# Nanobody edits against a DUF2753 family protein from Vibrio parahaemolyticus

The nanobody covers a mostly helical surface on a DUF2753 family protein from Vibrio parahaemolyticus. Aliphatic and aromatic side chains make up much of this patch, and the adjoining loops carry aspartates. All structures and binding outcomes here are computed predictions, and none has been measured.

Target sequence: MISEWEKHTLLADTALQLDDPVRSILHYQQALSLSEDISECVEIEADERLLISVISCHNLAQFWRWAGDTEYELKYLQLASEKVLTLIPQCPNQNCASFIDSIGWCTKTP

Starting nanobody: QVQLQESGGGLVQAGGSLRLSCAASGSISSNNPAGWYRQAPGKQREFVAISLNEIESAAGSVKGRFTISRDNAKNTVYLQMNSLEPEDTAVYYCNVVKGTSSYWGQGTQVTVSA

Residues are numbered sequentially along each chain, without an antibody numbering scheme. Each mutant is compared with the template, the best design up to that point. All edits are in the nanobody.

## 1. Positions 57 and 101

This mutant has glutamate in place of Ser57 in CDR2 and proline in place of Ser101 in CDR3. Ser57 rests against target Trp64 and hydrogen-bonds to target Asp69, while Ser101 grazes target Arg23.

The pair is predicted to be strongly deleterious, and the template stays. No reliable bound structure emerges. Glutamate would bring a negative charge next to Asp69, although proline could also distort CDR3.

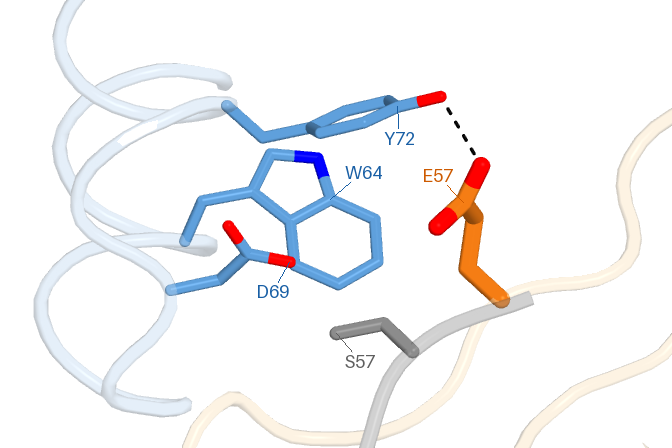
Glutamate in place of Ser57 near target Trp64, Asp69 and Tyr72, with the old side chain gray, the new one orange and target residues blue. Throughout, dashed lines are the polar contacts of just the one model drawn; the text goes by what most predictions agree on, which may be fewer bonds.

## 2. Positions 52 and 99

The edits are isoleucine in place of Leu52 in CDR2 and tyrosine in place of Gly99 in CDR3. Leu52 lies against target Ile25 and Gln29; Gly99 has no consistent target contact.

The mutant comes out behind in the prediction and is dropped. Its placement on the target is uncertain. Isoleucine branches closer to the backbone than leucine and may fit the helix less well, or CDR3 may need glycine's flexibility.

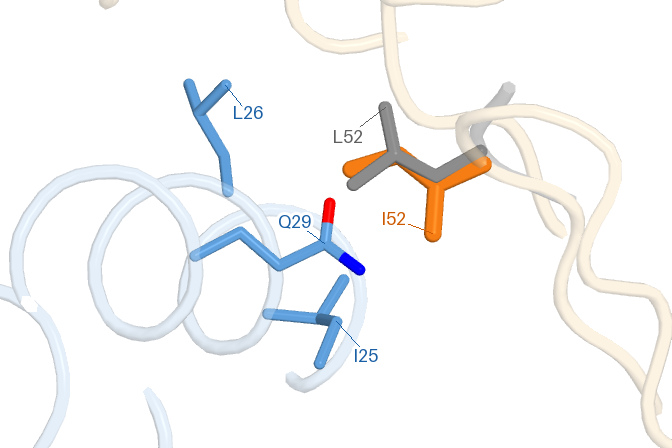
Isoleucine in place of Leu52, with target Ile25, Leu26 and Gln29.

## 3. Positions 52 and 101

Here aspartate in place of Leu52 accompanies glutamate in place of Ser101. The leucine contacts target Ile25 and Gln29, and the serine brushes target Arg23.

These edits are predicted to be deleterious, so neither is kept. The complex is too uncertain to assign contacts. Burying a carboxylate against Ile25 would be costly, and any attraction between Glu101 and Arg23 seems insufficient to compensate.

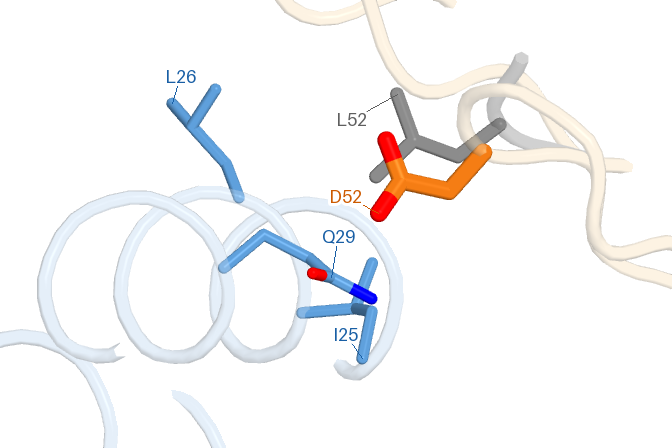
Aspartate in place of Leu52, with target Ile25, Leu26 and Gln29.

## 4. Positions 52 and 102

Tryptophan in place of Leu52 changes the side chain facing target Ile25 and Gln29. Glycine in place of Ser102 removes a CDR3 side chain that skims target Asp20 and Arg23.

The prediction puts this mutant behind the template, which is retained. No dependable binding mode is found. Tryptophan is hydrophobic, but its broad ring may not fit the space that leucine occupies.

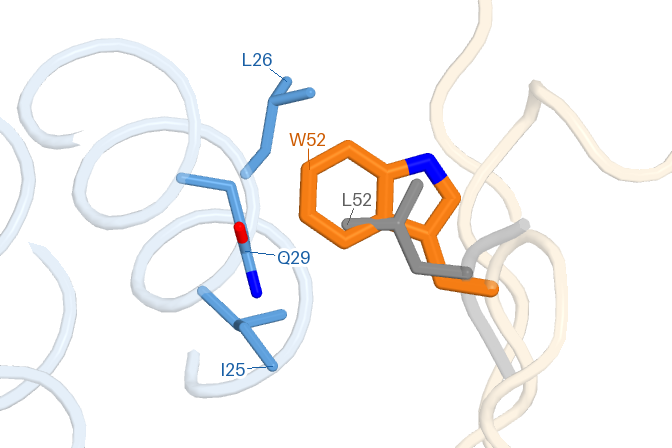
Tryptophan in place of Leu52, with target Ile25, Leu26 and Gln29.

## 5. Positions 33 and 58

This mutant combines aspartate in place of Pro33 in CDR1 with leucine in place of Ala58 in CDR2. Pro33 sits against target Val22 and Leu26, and Ala58 lightly touches target Ala67.

It comes out far behind in the prediction and is set aside. Its docking is unresolved. A charge would be poorly solvated between Val22 and Leu26, and the larger Leu58 may also crowd the interface edge.

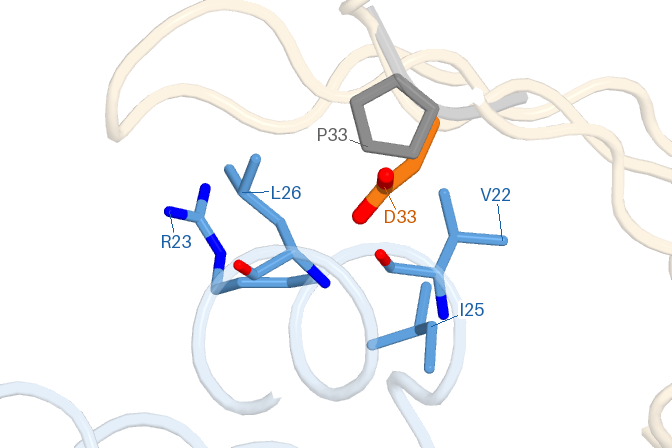
Aspartate in place of Pro33, overlaid on the template's pose, with target Val22, Arg23, Ile25 and Leu26.

## 6. Positions 35 and 59

The edits are leucine in place of Gly35 in CDR1 and glycine in place of Ala59 in CDR2. The original residues make only glancing contact, with target Val22 and Ala67 respectively.

A strongly deleterious effect is predicted, leaving the template unchanged. The mutant has no well-defined position on the target. Gly35 may leave room for Val22 that leucine would take up, while Gly59 could loosen CDR2.

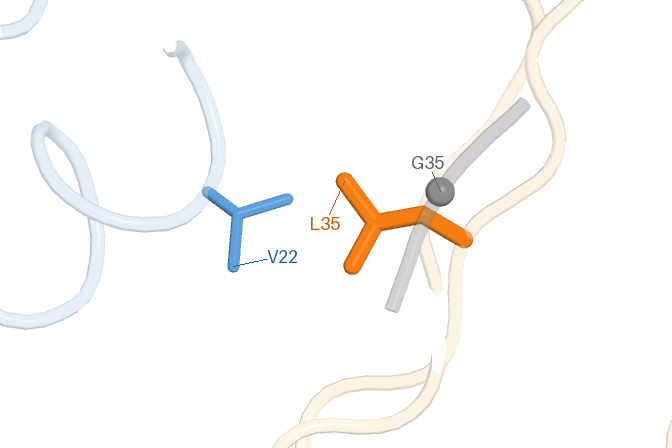
Leucine in place of Gly35, with target Val22.

## 7. Positions 33 and 102

Valine in place of Pro33 is paired with glutamine in place of Ser102. The proline meets target Val22 and Leu26; the serine is marginally in contact with target Asp20 and Arg23.

This mutant falls far behind in the prediction and is discarded. Its interface cannot be modelled reliably. Valine is nonpolar like proline, so its branched shape may be the difficulty, though Gln102 could contribute.

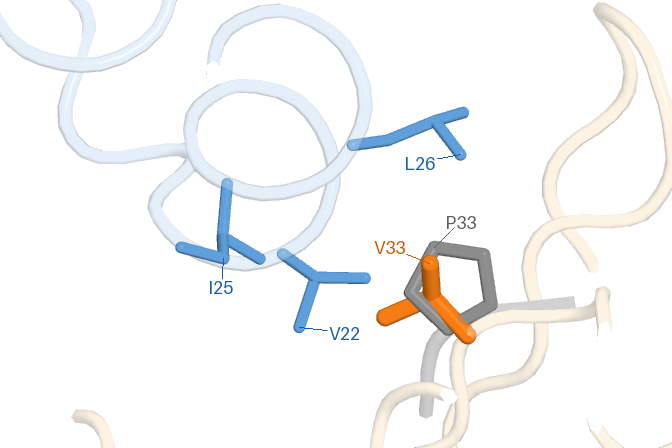
Valine in place of Pro33, with target Val22, Ile25 and Leu26.

## 8. Positions 31 and 35

Both edits lie in CDR1: leucine in place of Asn31, which grazes target Leu26, and serine in place of Gly35, which grazes target Val22.

Together they are predicted to be deleterious, and the template stands. The bound arrangement is again uncertain. Even a small side chain at 35 may intrude on Val22, but the effect of Leu31 cannot be separated out.

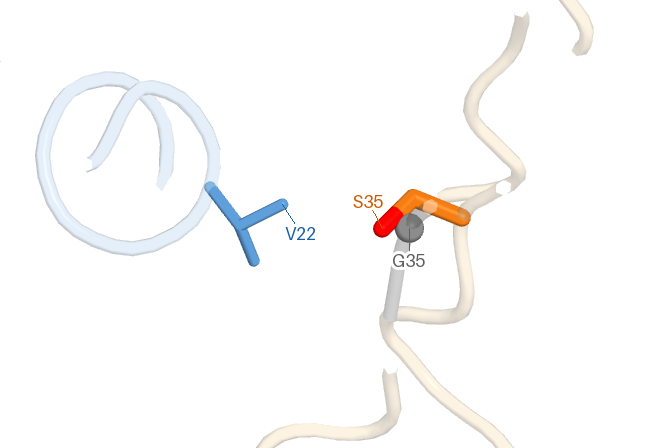
Serine in place of Gly35, with target Val22.

## 9. Positions 33 and 56

This mutant carries methionine in place of Pro33 and methionine in place of Glu56 in CDR2. Pro33 contacts target Val22 and Leu26, whereas Glu56 only just reaches target Tyr72.

The combination is predicted to be strongly deleterious and is not adopted. No trustworthy complex results. Methionine may be too long for the space at 33 despite its flexibility; the part played by Met56 is unknown.

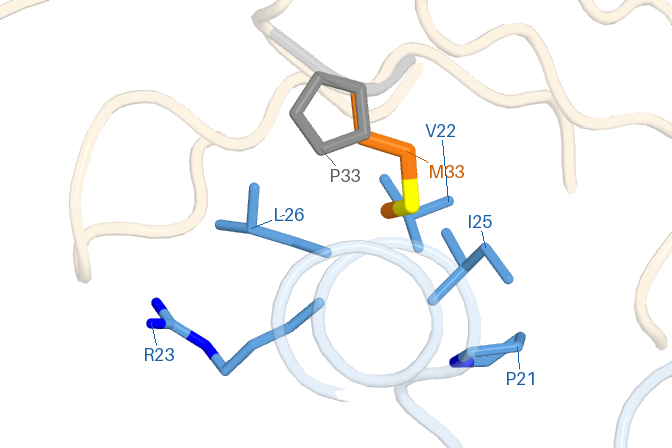
Methionine in place of Pro33, overlaid on the template's pose, with target Pro21, Val22, Arg23, Ile25 and Leu26.

## 10. Positions 34 and 56

The edits are valine in place of Ala34 in CDR1 and asparagine in place of Glu56. Ala34 brushes target Val22, and Glu56 brushes target Tyr72.

The mutant comes out far ahead in the prediction and becomes the template. Both new residues keep the same faint contacts, which do not explain the gain. Removing a negative charge may help against an acidic target, or valine may steady the nanobody's fold.

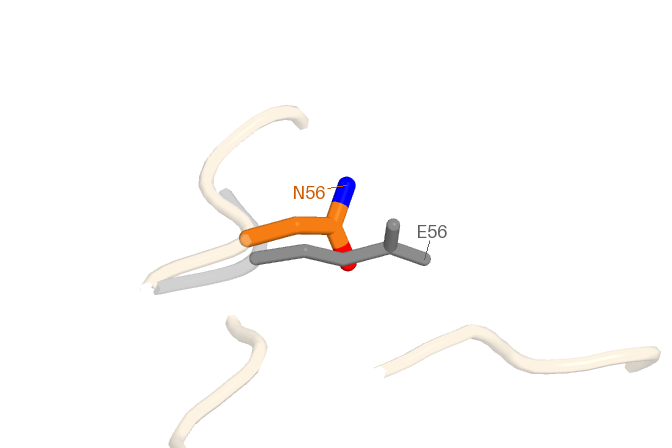
Asparagine in place of Glu56, with no target residue near enough to be drawn.

## 11. Positions 33 and 50

Alanine in place of Pro33 comes with leucine in place of Ile50 in CDR2. Pro33 lies against target Val22 and Leu26, and Ile50 against target Val22, Ile25 and Trp64.

The pair is predicted to be beneficial, and both edits enter the template. Ala33 preserves proline's contacts, while Leu50 now meets target Ile25 and Phe63. Nanobody Leu52 gains target Leu26, though a backbone hydrogen bond between nanobody Gly60 and target Ala67 is lost. A smaller residue at 33 and a differently branched one at 50 may together seat the hydrophobic surfaces better.

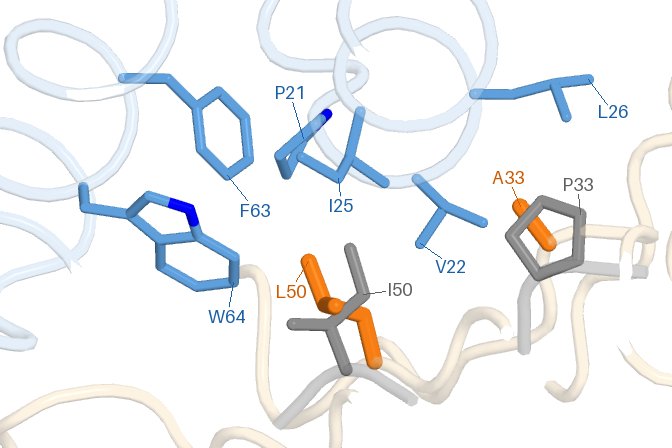
Leucine in place of Ile50 and alanine in place of Pro33, with target Pro21, Val22, Ile25, Leu26, Phe63 and Trp64.

## 12. Positions 53 and 55

Two CDR2 edits are made: glycine in place of Asn53, which has no persistent target contact, and histidine in place of Ile55, which rests on target Trp64 and Tyr72.

The prediction puts this mutant ahead, and it becomes the template. His55 keeps both aromatic contacts and adds a hydrogen bond to target Tyr76. Nanobody Asn56 gains a backbone hydrogen bond to target Tyr72, and Leu50 gains target Pro21 and Val22. Histidine's polar ring plausibly suits this tyrosine-rich area, while Gly53, still without steady contact, may let the loop settle.

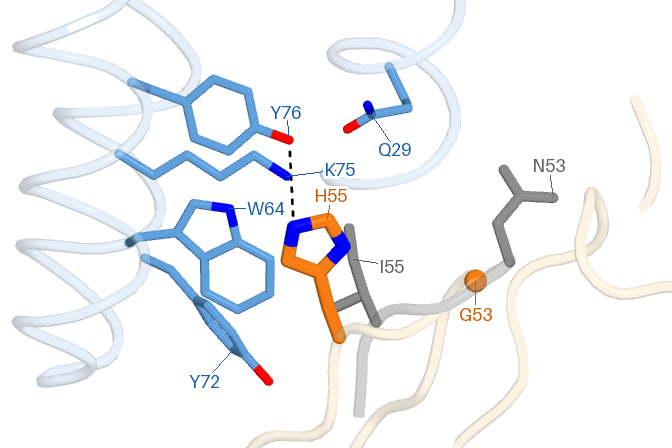
Histidine in place of Ile55 and glycine in place of Asn53, with target Gln29, Trp64, Tyr72, Lys75 and Tyr76.

## 13. Positions 33 and 101

This mutant has leucine in place of Ala33, which contacts target Val22 and Leu26, and aspartate in place of Ser101, which skims target Arg23.

It is predicted to be strongly deleterious, so the template is kept. Its binding mode is unresolved. Leucine probably overfills the space at 33, although Asp101 may share the responsibility.

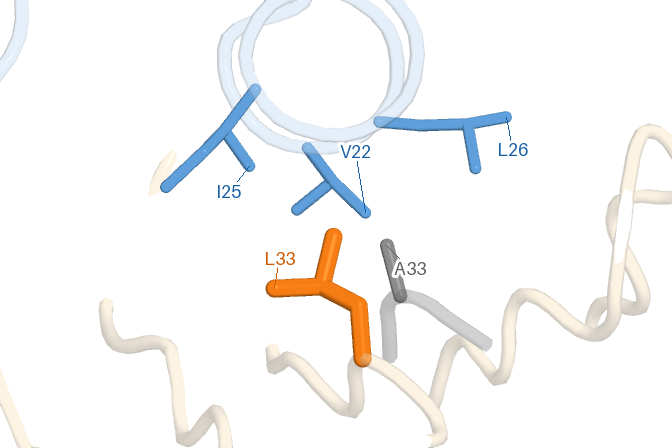
Leucine in place of Ala33, with target Val22, Ile25 and Leu26.

## 14. Positions 34 and 102

Alanine in place of Val34 restores the starting residue, alongside glycine in place of Ser102. Val34 grazes target Val22, and Ser102 grazes target Arg23.

The edits are predicted to be neutral, and the template is unchanged. Both faint contacts persist, though nanobody Leu50 loses target Val22. Valine seems dispensable in this background. That points toward Asn56 as the source of mutant 10's gain and Trp52 as the problem in mutant 4, without isolating either.

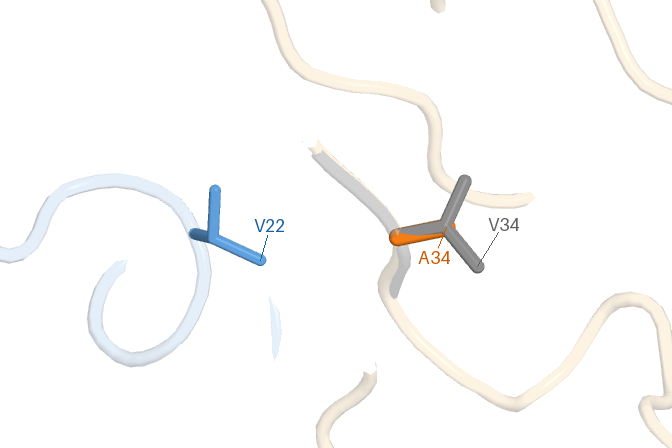
Alanine in place of Val34, with target Val22.

## 15. Positions 33 and 52

The edits are phenylalanine in place of Ala33 and proline in place of Leu52. Ala33 meets target Val22 and Leu26, and Leu52 spans target Ile25, Leu26 and Gln29.

The mutant comes out far behind in the prediction and is dropped. It cannot be placed on the target with confidence. Phenylalanine may hold the helix away, while proline would shorten the reach of position 52 and constrain CDR2.

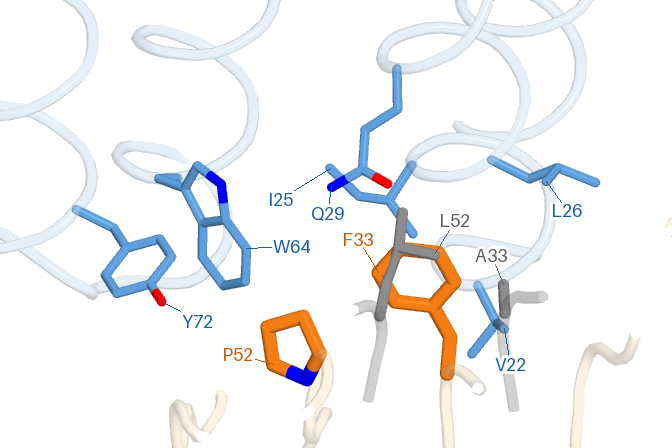
Phenylalanine in place of Ala33 and proline in place of Leu52, with target Val22, Ile25, Leu26, Gln29, Trp64 and Tyr72.

## 16. Positions 33 and 35

Phenylalanine in place of Ala33 is now combined with valine in place of Gly35. Both original residues face target Val22, the glycine only lightly, and Ala33 also contacts target Leu26.

The predicted effect is strongly deleterious, and neither edit is retained. No credible docking is obtained. Both edits add bulk near Val22, so crowding is a likely cause.

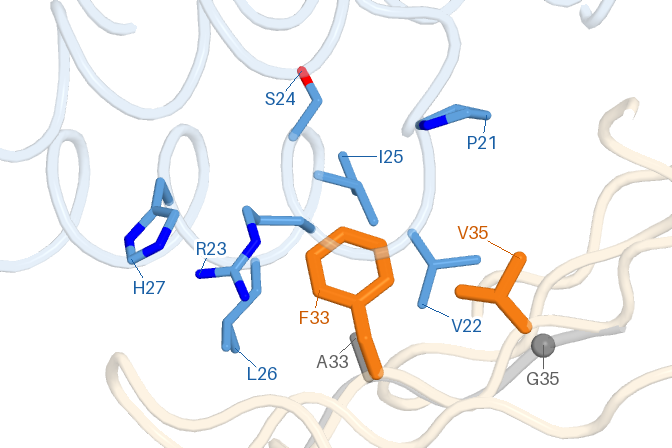
Phenylalanine in place of Ala33 and valine in place of Gly35, overlaid on the template's pose, with target Pro21 through His27.

## 17. Positions 50 and 97

Isoleucine in place of Leu50 reverses an earlier edit and is paired with isoleucine in place of Val97 in CDR3. Leu50 contacts target Pro21, Val22, Ile25, Phe63 and Trp64; Val97 contacts target Val22, Arg23 and Leu26.

This mutant comes out behind in the prediction, and the template stays. Ile97 keeps valine's partners, but Ile50 lacks the contacts with Pro21 and Phe63, and nanobody Phe47 loses target Val22. Leucine's shape appears to fill this site better, although Ile97 could also shift the packing.

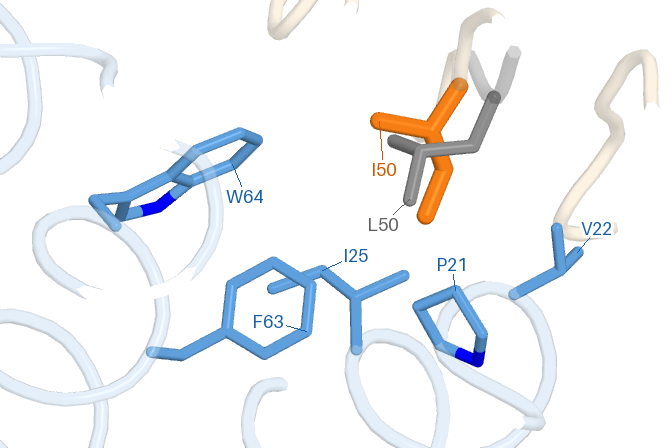
Isoleucine in place of Leu50, with target Pro21, Val22, Ile25, Phe63 and Trp64.

## The resulting design and what the target favors

Mutant 12 is the best design overall and comes out far ahead of the start in the prediction, with a confidently modelled interface. It carries Ala33, Val34, Leu50, Gly53, His55 and Asn56.

Final nanobody: QVQLQESGGGLVQAGGSLRLSCAASGSISSNNAVGWYRQAPGKQREFVALSLGEHNSAAGSVKGRFTISRDNAKNTVYLQMNSLEPEDTAVYYCNVVKGTSSYWGQGTQVTVSA

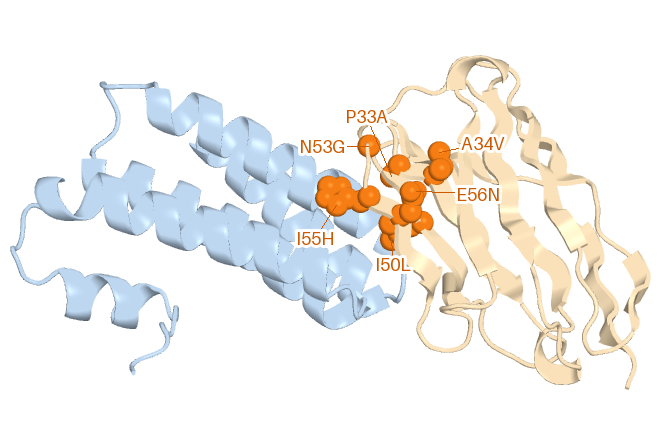
The whole final complex, with the target pale blue, the nanobody pale orange and side chains that differ from the start as orange spheres.

The predictions favor a close nonpolar fit around target Pro21, Val22, Ile25 and Leu26. Nanobody Ala33, Leu50, Leu52 and Val97 provide it, together with framework Tyr37 and Phe47, and Leu50 extends it to target Phe63 and Trp64. Near target Tyr72 and Tyr76, the favored combination is histidine at 55, able both to pack and to hydrogen-bond, with neutral asparagine at 56 and glycine at 53.

Polar contacts border this core. Nanobody Ser57 hydrogen-bonds to target Asp69, and Lys63 forms a salt bridge with the same residue. Nanobody Tyr37 hydrogen-bonds to target Asp20 and the Val22 backbone, and the backbone of nanobody Thr100 to target Arg23.

Because every mutant carries two edits, preferences at single positions remain inferences. The predictions favor keeping position 33 compact, with alanine or proline, and retaining glycine at 35 and leucine at 50 and 52. They argue against added bulk beside target Val22, charge against the hydrophobic patch, and an acidic side chain next to target Asp69.